The site on this Hymenobacter lipocalin-like domain-containing protein poses a problem of mixed chemistry: aromatic and aliphatic side chains lie among acidic, basic and small polar ones, and a binder must cover the former without burying the latter unpaired. An 82-residue minibinder is edited here against that surface. All structures and changes in binding are computational predictions, and none has been measured.

Target sequence: MPRTIYLFLLSLLVFCSACKKEKEEAKPAPALEGRWEYKSTTEYTYDANGKVVSQKESVNPDPYHMDITTTTLTYIDARTNQPESYPSNIKREGDILYFLPGTSTKGQILNLTEHTLTLRYDNRWGNPGAALLYAFDEHYVR

Starting binder sequence: MTITIYVEAAHPNPDLMEAIAEAQDLADRTGEDVTVILILESRSRPVIPEISFLPNPDGSRTVVLRRRDGDDESEHRVELPP

Each mutant is made from and compared with the parent, the best design so far, and its edits are discarded unless stated otherwise. Target residues are labeled as such; all others belong to the binder.

E79L replaces a strand 5 glutamate that grazes target A48. Predicted affinity decreases relative to the parent. The leucine remains just as peripheral, while I48 meets target F136 and S44 loses its backbone hydrogen bond to target D62. The local contacts do not explain the loss.

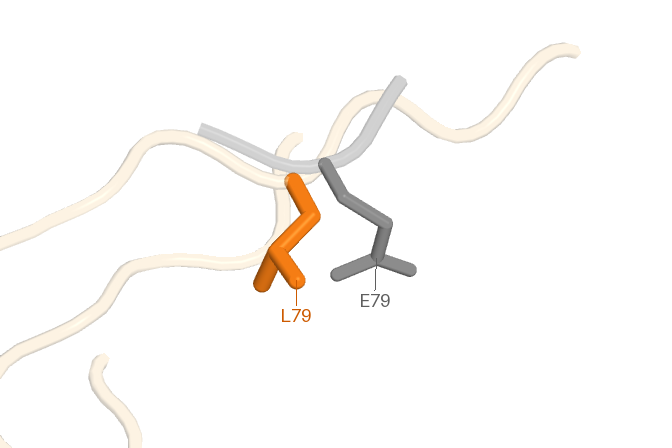
E79L, with the old side chain gray and the new one orange; target residues, blue in other close-ups, are too distant to be drawn. The close-ups each come from a single predicted structure, whose polar contacts are dashed; the text follows the consensus of the predictions, so the two can differ.

V47N alters a strand 3 valine in marginal contact with target E43 and S58. Modeling suggests that the binder loses affinity. The asparagine rests against target S58 without a hydrogen bond, so it may offer little in exchange for valine's strand preference.

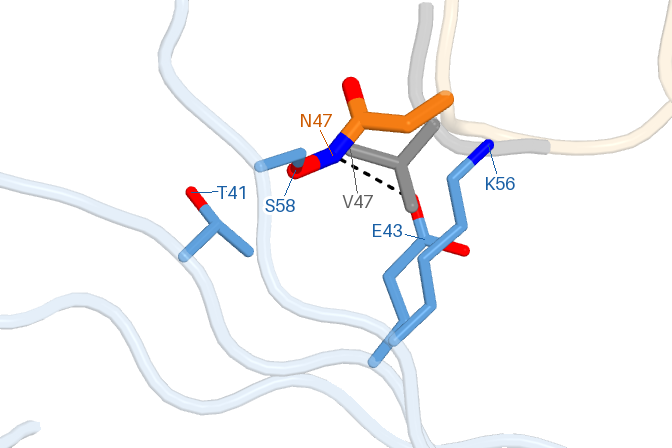
V47N with target T41, E43, K56 and S58.

M17Q/I48V changes a helix 1 methionine seated among target Y121, D122, N123, Y134 and F136, and a strand 3 isoleucine that brushes target E43 and Y134. The mutant is predicted to underperform the parent. Q17 touches only target W125, V48 meets target F136, and E18 loses its hydrogen bond to target T105. A polar amide probably suits the aromatic patch poorly, although the two edits are not separated.

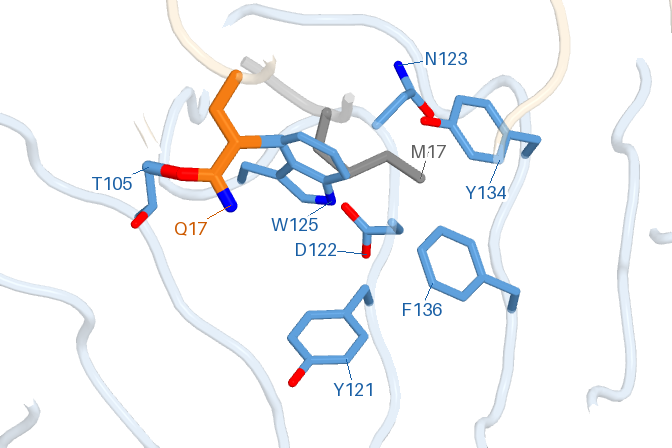
M17Q with target Y121, D122, N123, W125, Y134 and F136.

F53Y adds a hydroxyl to a strand 3 ring that lies against target L133. Computed binding deteriorates sharply. No reliable bound arrangement emerges, so contacts cannot be assigned; the position may have little tolerance for added polarity or altered shape.

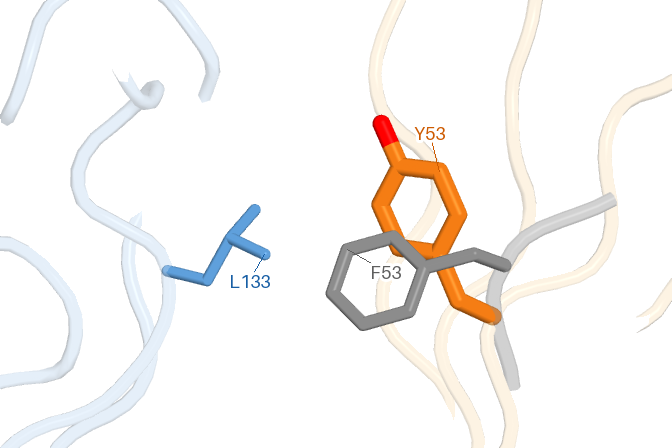
F53Y beside target L133.

F53L/E79R changes the same neighbor of target L133, along with the glutamate bordering target A48. All told, the mutant is expected to bind much more weakly. Its placement on the target is again uncertain. Nonpolar character alone may be insufficient at position 53, but E79R could also contribute.

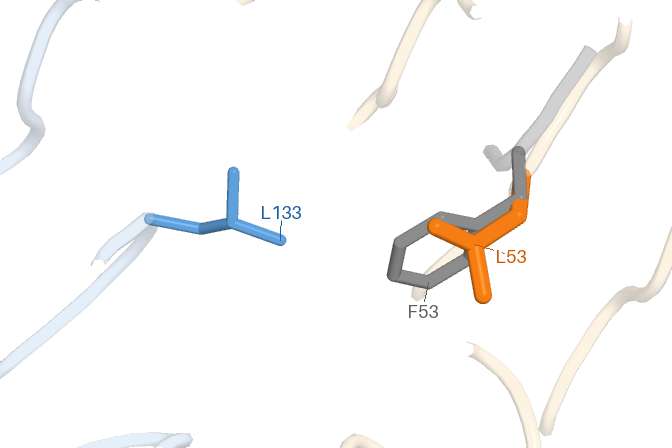
F53L beside target L133.

R45F/P49I replaces a loop arginine that skims target P61 and a strand 3 proline with no persistent target contact. Predicted affinity increases greatly, and this mutant becomes the parent. I49 now lies against target Y134, F45 has no stable partner, and L80 reaches target A48. Isoleucine plausibly adds nonpolar contact and regularizes the strand, though neither edit is tested alone.

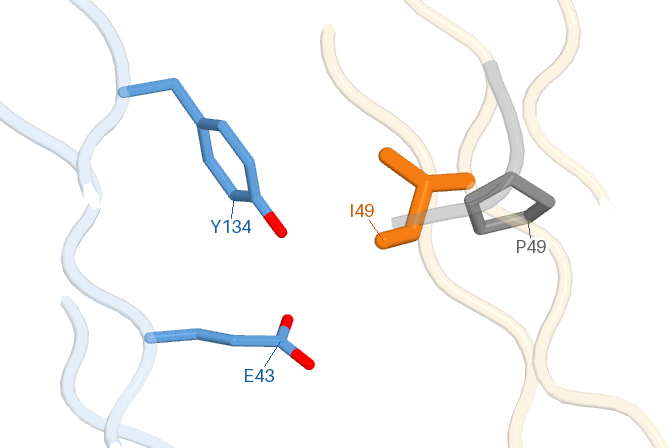
P49I with target E43 and Y134.

F53E/L65E places carboxylates at strand 3 and strand 4 positions that cover target L133 and Y134, respectively. Modeling suggests a large loss of affinity. No dependable complex is obtained, consistent with the cost of stripping water from charges against a nonpolar surface.

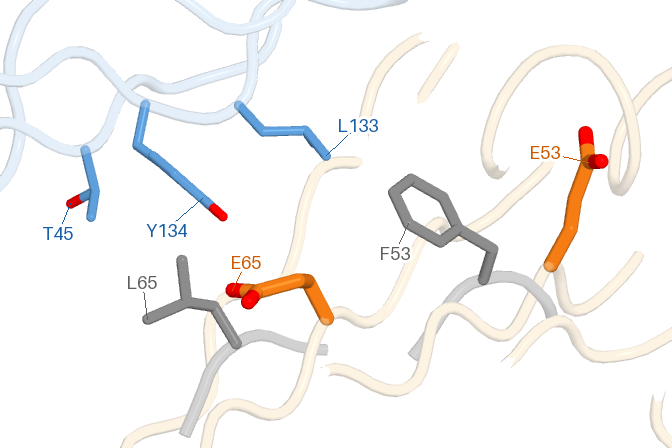
L65E and F53E with target T45, L133 and Y134.

N13W enlarges a loop residue in slight contact with target Y75 and F136. With tryptophan in place, the modeled binder underperforms the parent. The indole meets target Y121, but R43 loses its backbone hydrogen bond to target D62. Accommodating the ring may displace another part of the interface.

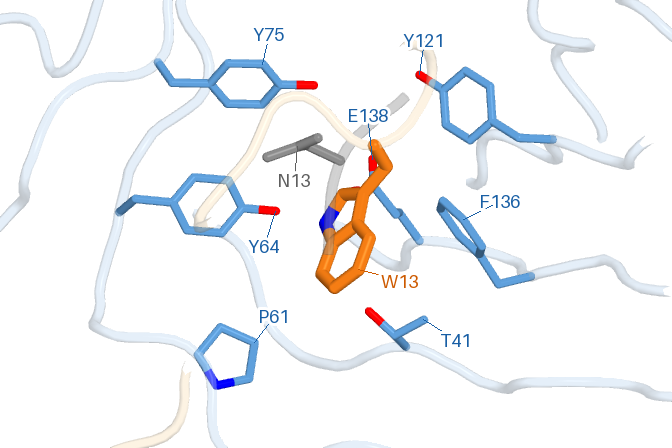
N13W with target Y64, Y75, Y121 and F136.

L80F changes a strand 5 leucine that touches target A48, A131 and L133. Relative to the parent, predicted binding deteriorates. Phenylalanine keeps the same partners, so the contacts give no clear reason.

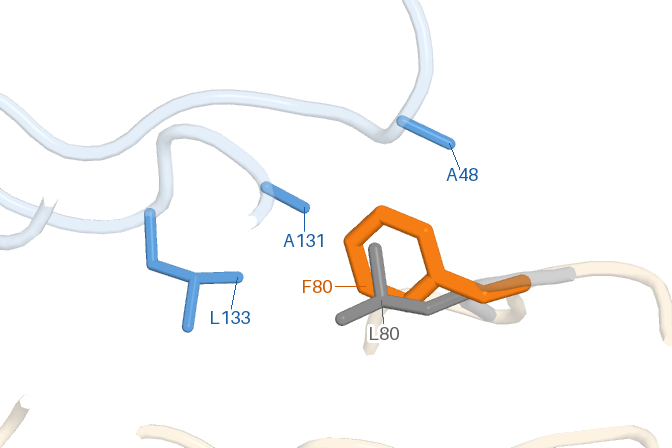
L80F with target A48, A131 and L133.

H11E/R43P alters two loop residues. H11 lies against target Y64 and Y75 and hydrogen-bonds to target E84; R43 forms salt bridges with target D62 and D77 and a backbone hydrogen bond to the former, close to target R79. Overall, the mutant is predicted to bind far more weakly. E11 keeps the tyrosine contacts but brings a negative charge near target E84, and P43 merely touches target D62. Repulsion and lost polar interactions probably both contribute.

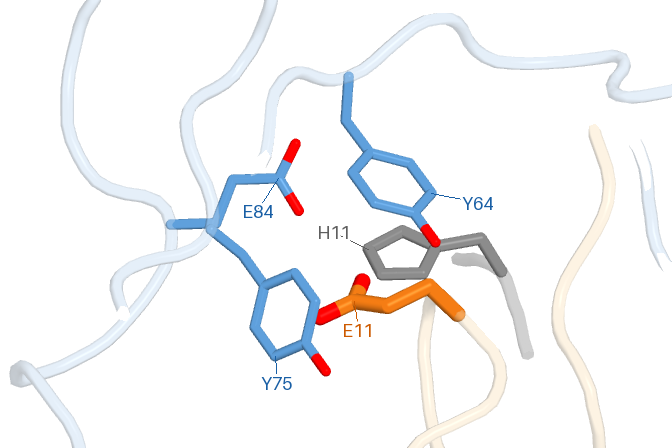
H11E with target Y64, Y75 and E84.

P14Y replaces a helix 1 proline that contacts target F99 and Y121. Computed affinity decreases. The tyrosine retains target F99 but exchanges target Y121 for W125, suggesting that compact proline fits better at the start of this helix.

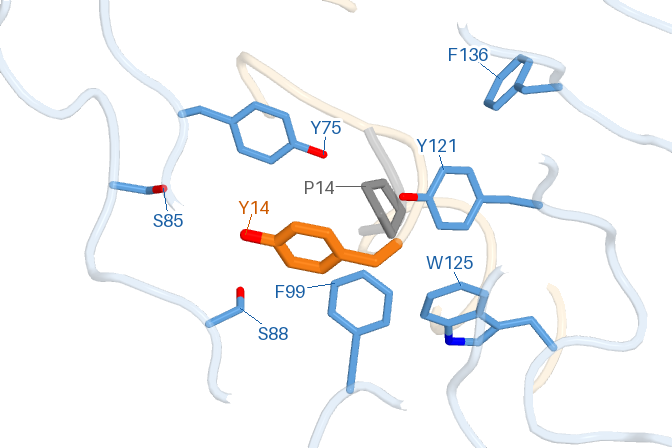
P14Y with target Y75, F99, Y121 and W125.

P14R/V63A changes that proline and shortens a strand 4 valine adjoining target L133. Modeling indicates a steep loss of affinity. R14 keeps proline's partners, adds target Y75 and W125, and hydrogen-bonds to target S88, while A63 still touches target L133. However, P12 leaves target F136 and R43 loses its backbone hydrogen bond to target D62. Displaced loops or thinner nonpolar coverage may outweigh the additions.

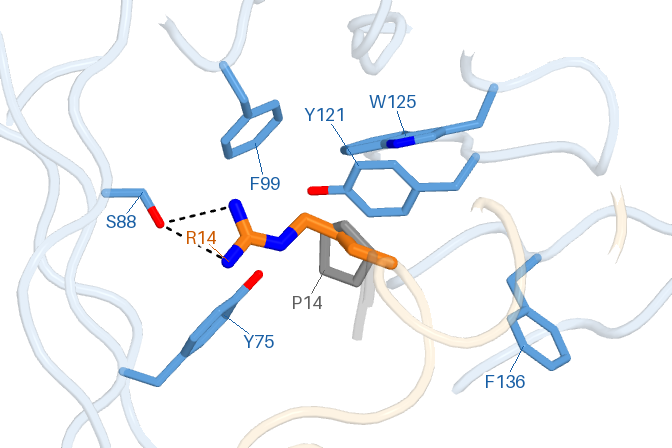
P14R with target Y75, S88, F99, Y121 and W125.

I20L moves a side-chain branch in helix 1, where isoleucine meets target N123 and Y134. The mutant is predicted to fall far below the parent. Leucine only grazes both residues, and F53 loses contact with target L133. Because the side chains are isomers, shape is the likely cause.

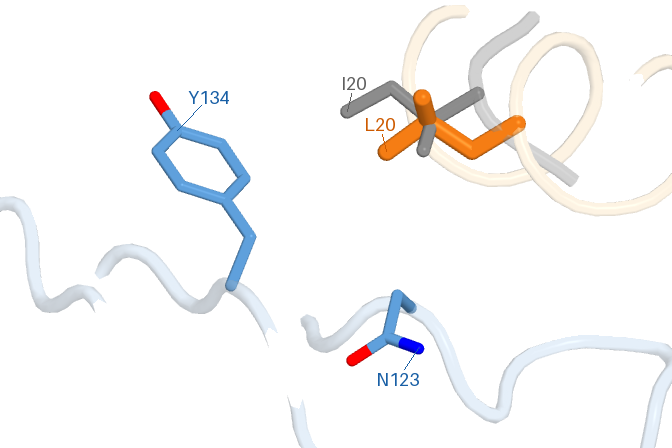
I20L with target N123 and Y134.

H11L/P12S replaces the loop histidine engaging target Y64, Y75 and E84, and the adjacent proline resting on target F136 and E138. Modeled binding deteriorates severely. L11 shifts to target F136, and S12 makes only glancing contacts. The loop appears to lose its seating, though the responsibility cannot be divided between the edits.

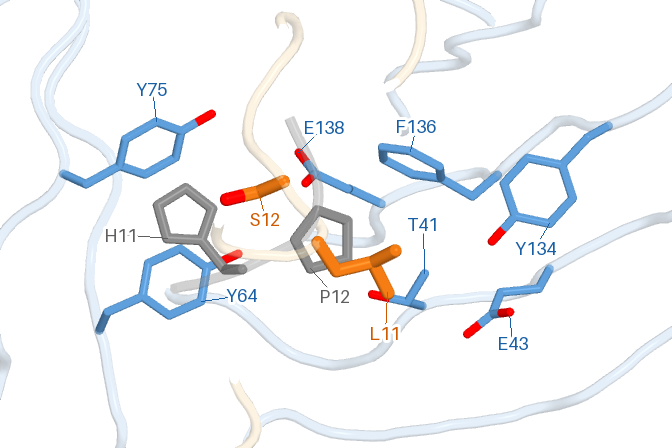
H11L and P12S, with the old binder overlaid on the new pose, near target Y64, Y75, F136 and E138.

E18R/D72G changes a helix 1 glutamate lacking a steady partner and a strand 5 aspartate at the fringe of target K56. On balance, the mutant is expected to bind about as well as the parent, which is retained. R18 hydrogen-bonds to target T105, G72 has no lasting contact, D69 pairs with target K56, and H76 bonds to the backbone of target Y46. These polar interactions may only repay their desolvation cost.

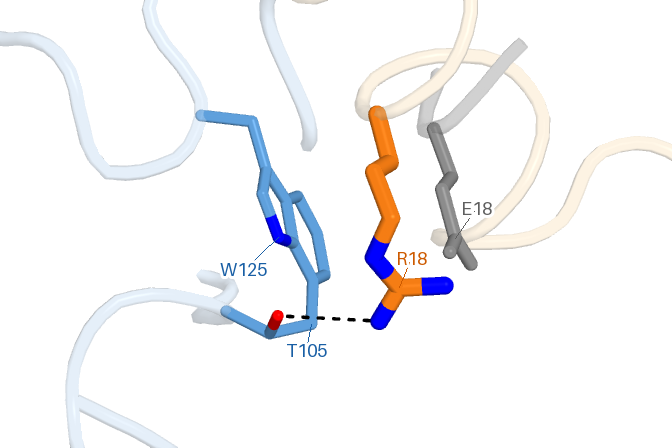
E18R with target T105 and W125.

A10R/M17L replaces a loop alanine without stable contacts and the helix 1 methionine among target Y121, D122, N123, Y134 and F136. Predicted affinity increases, and both edits are carried forward. R10 forms salt bridges with target D77 and E84 and a backbone hydrogen bond to target N60. L17 contacts target Y121, D122, W125 and F136, while R43 loses its backbone bond to target D62. Charge complementarity with continued nonpolar coverage is a plausible explanation, but neither edit is isolated.

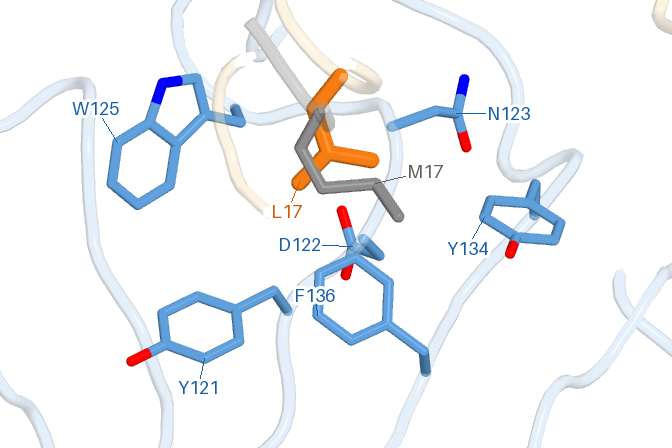
M17L with target Y121, D122, N123, W125, Y134 and F136.

L16V/R43K shortens a helix 1 leucine touching target Y134 and exchanges the loop arginine, now beside target P61 and near target R79. Modeling suggests that affinity falls. V16 has no persistent partner, whereas K43 keeps target P61. Valine's shorter reach may be responsible, although loss of the guanidinium group could also matter.

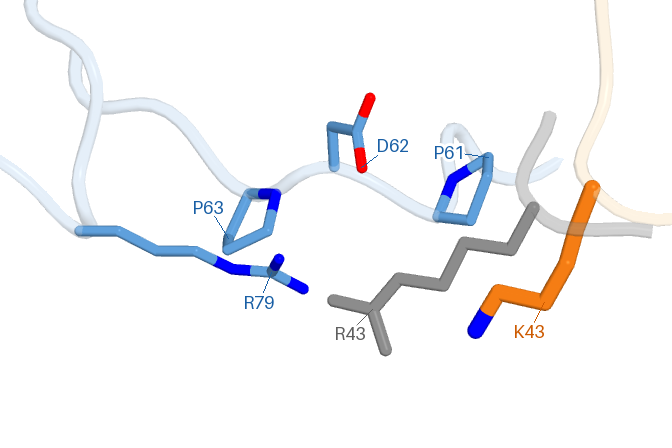
R43K with target P61, D62, P63 and R79.

A21E/R67E alters a helix 1 alanine against target N127 and a strand 4 arginine that pairs with target E43, touches target K56 and hydrogen-bonds to the backbone of target E57. With both in place, the binder is predicted to underperform the parent by a wide margin. E21 hydrogen-bonds to target N127, and E67 pairs with target K56 but sits near target E43. D69 also replaces D72 as a partner of target K56. Turning an attraction into a repulsion at position 67 may outweigh the new bonds, though A21E may share the cost.

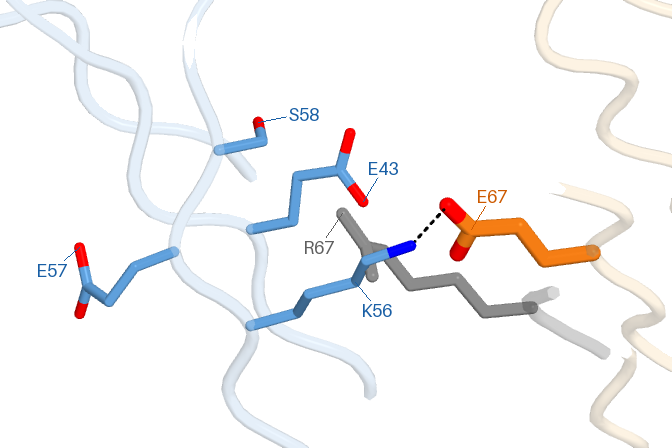
R67E with target E43, K56, E57 and S58.

P12F replaces the loop proline that now contacts target T41, E43 and F136. Computed binding improves, and the edit is kept. Phenylalanine has the same partners, while H76 gains target T45 and I51 loses target Y134. The larger ring probably covers the same patch more fully.

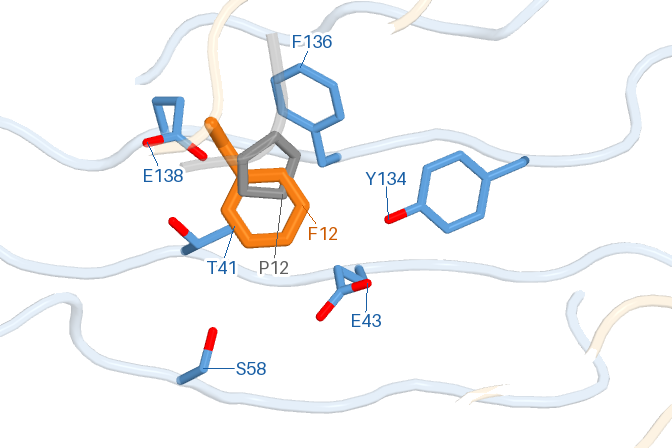
P12F with target T41, E43 and F136.

The best design overall is A10R/P12F/M17L/R45F/P49I, which has a confidently modeled interface and is predicted to bind far better than the starting binder.

Final binder sequence: MTITIYVEARHFNPDLLEAIAEAQDLADRTGEDVTVILILESRSFPVIIEISFLPNPDGSRTVVLRRRDGDDESEHRVELPP

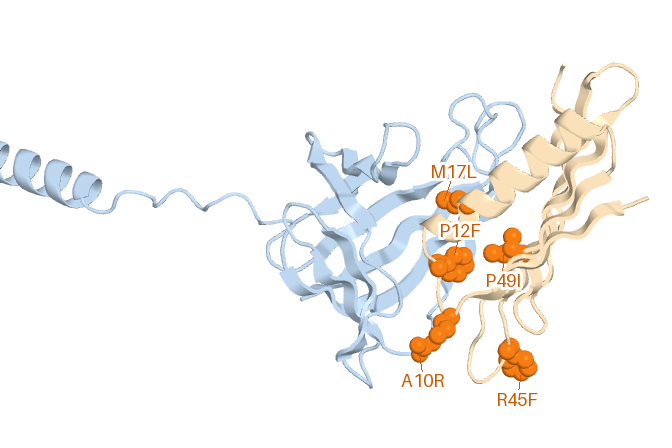
The final complex, with the target pale blue, the binder pale orange, and side chains that differ from the start shown as orange spheres.

The predictions favor closely fitted nonpolar side chains over the target's aromatic residues: F12 against target F136, compact P14 against target Y121 and W125, L17 among those rings, and I49 on target Y134. They also favor retaining L16 and the β-branched I20 in helix 1. Around target L133 lie F53, V63, L65, V78 and L80, and every mutant that replaces F53 is predicted to bind far more weakly.

Around this core, the predictions favor complementary polar groups: R10 for target D77 and E84, H11 for target E84 and the nearby tyrosines, R43 for target D62, and R67 for target E43. They disfavor acids facing target E43 or E84, polar replacements in the nonpolar patches, and large aromatic rings at positions 13, 14 and 80. Many of these preferences rest on paired edits and remain inferences, and added contacts alone do not ensure stronger predicted binding.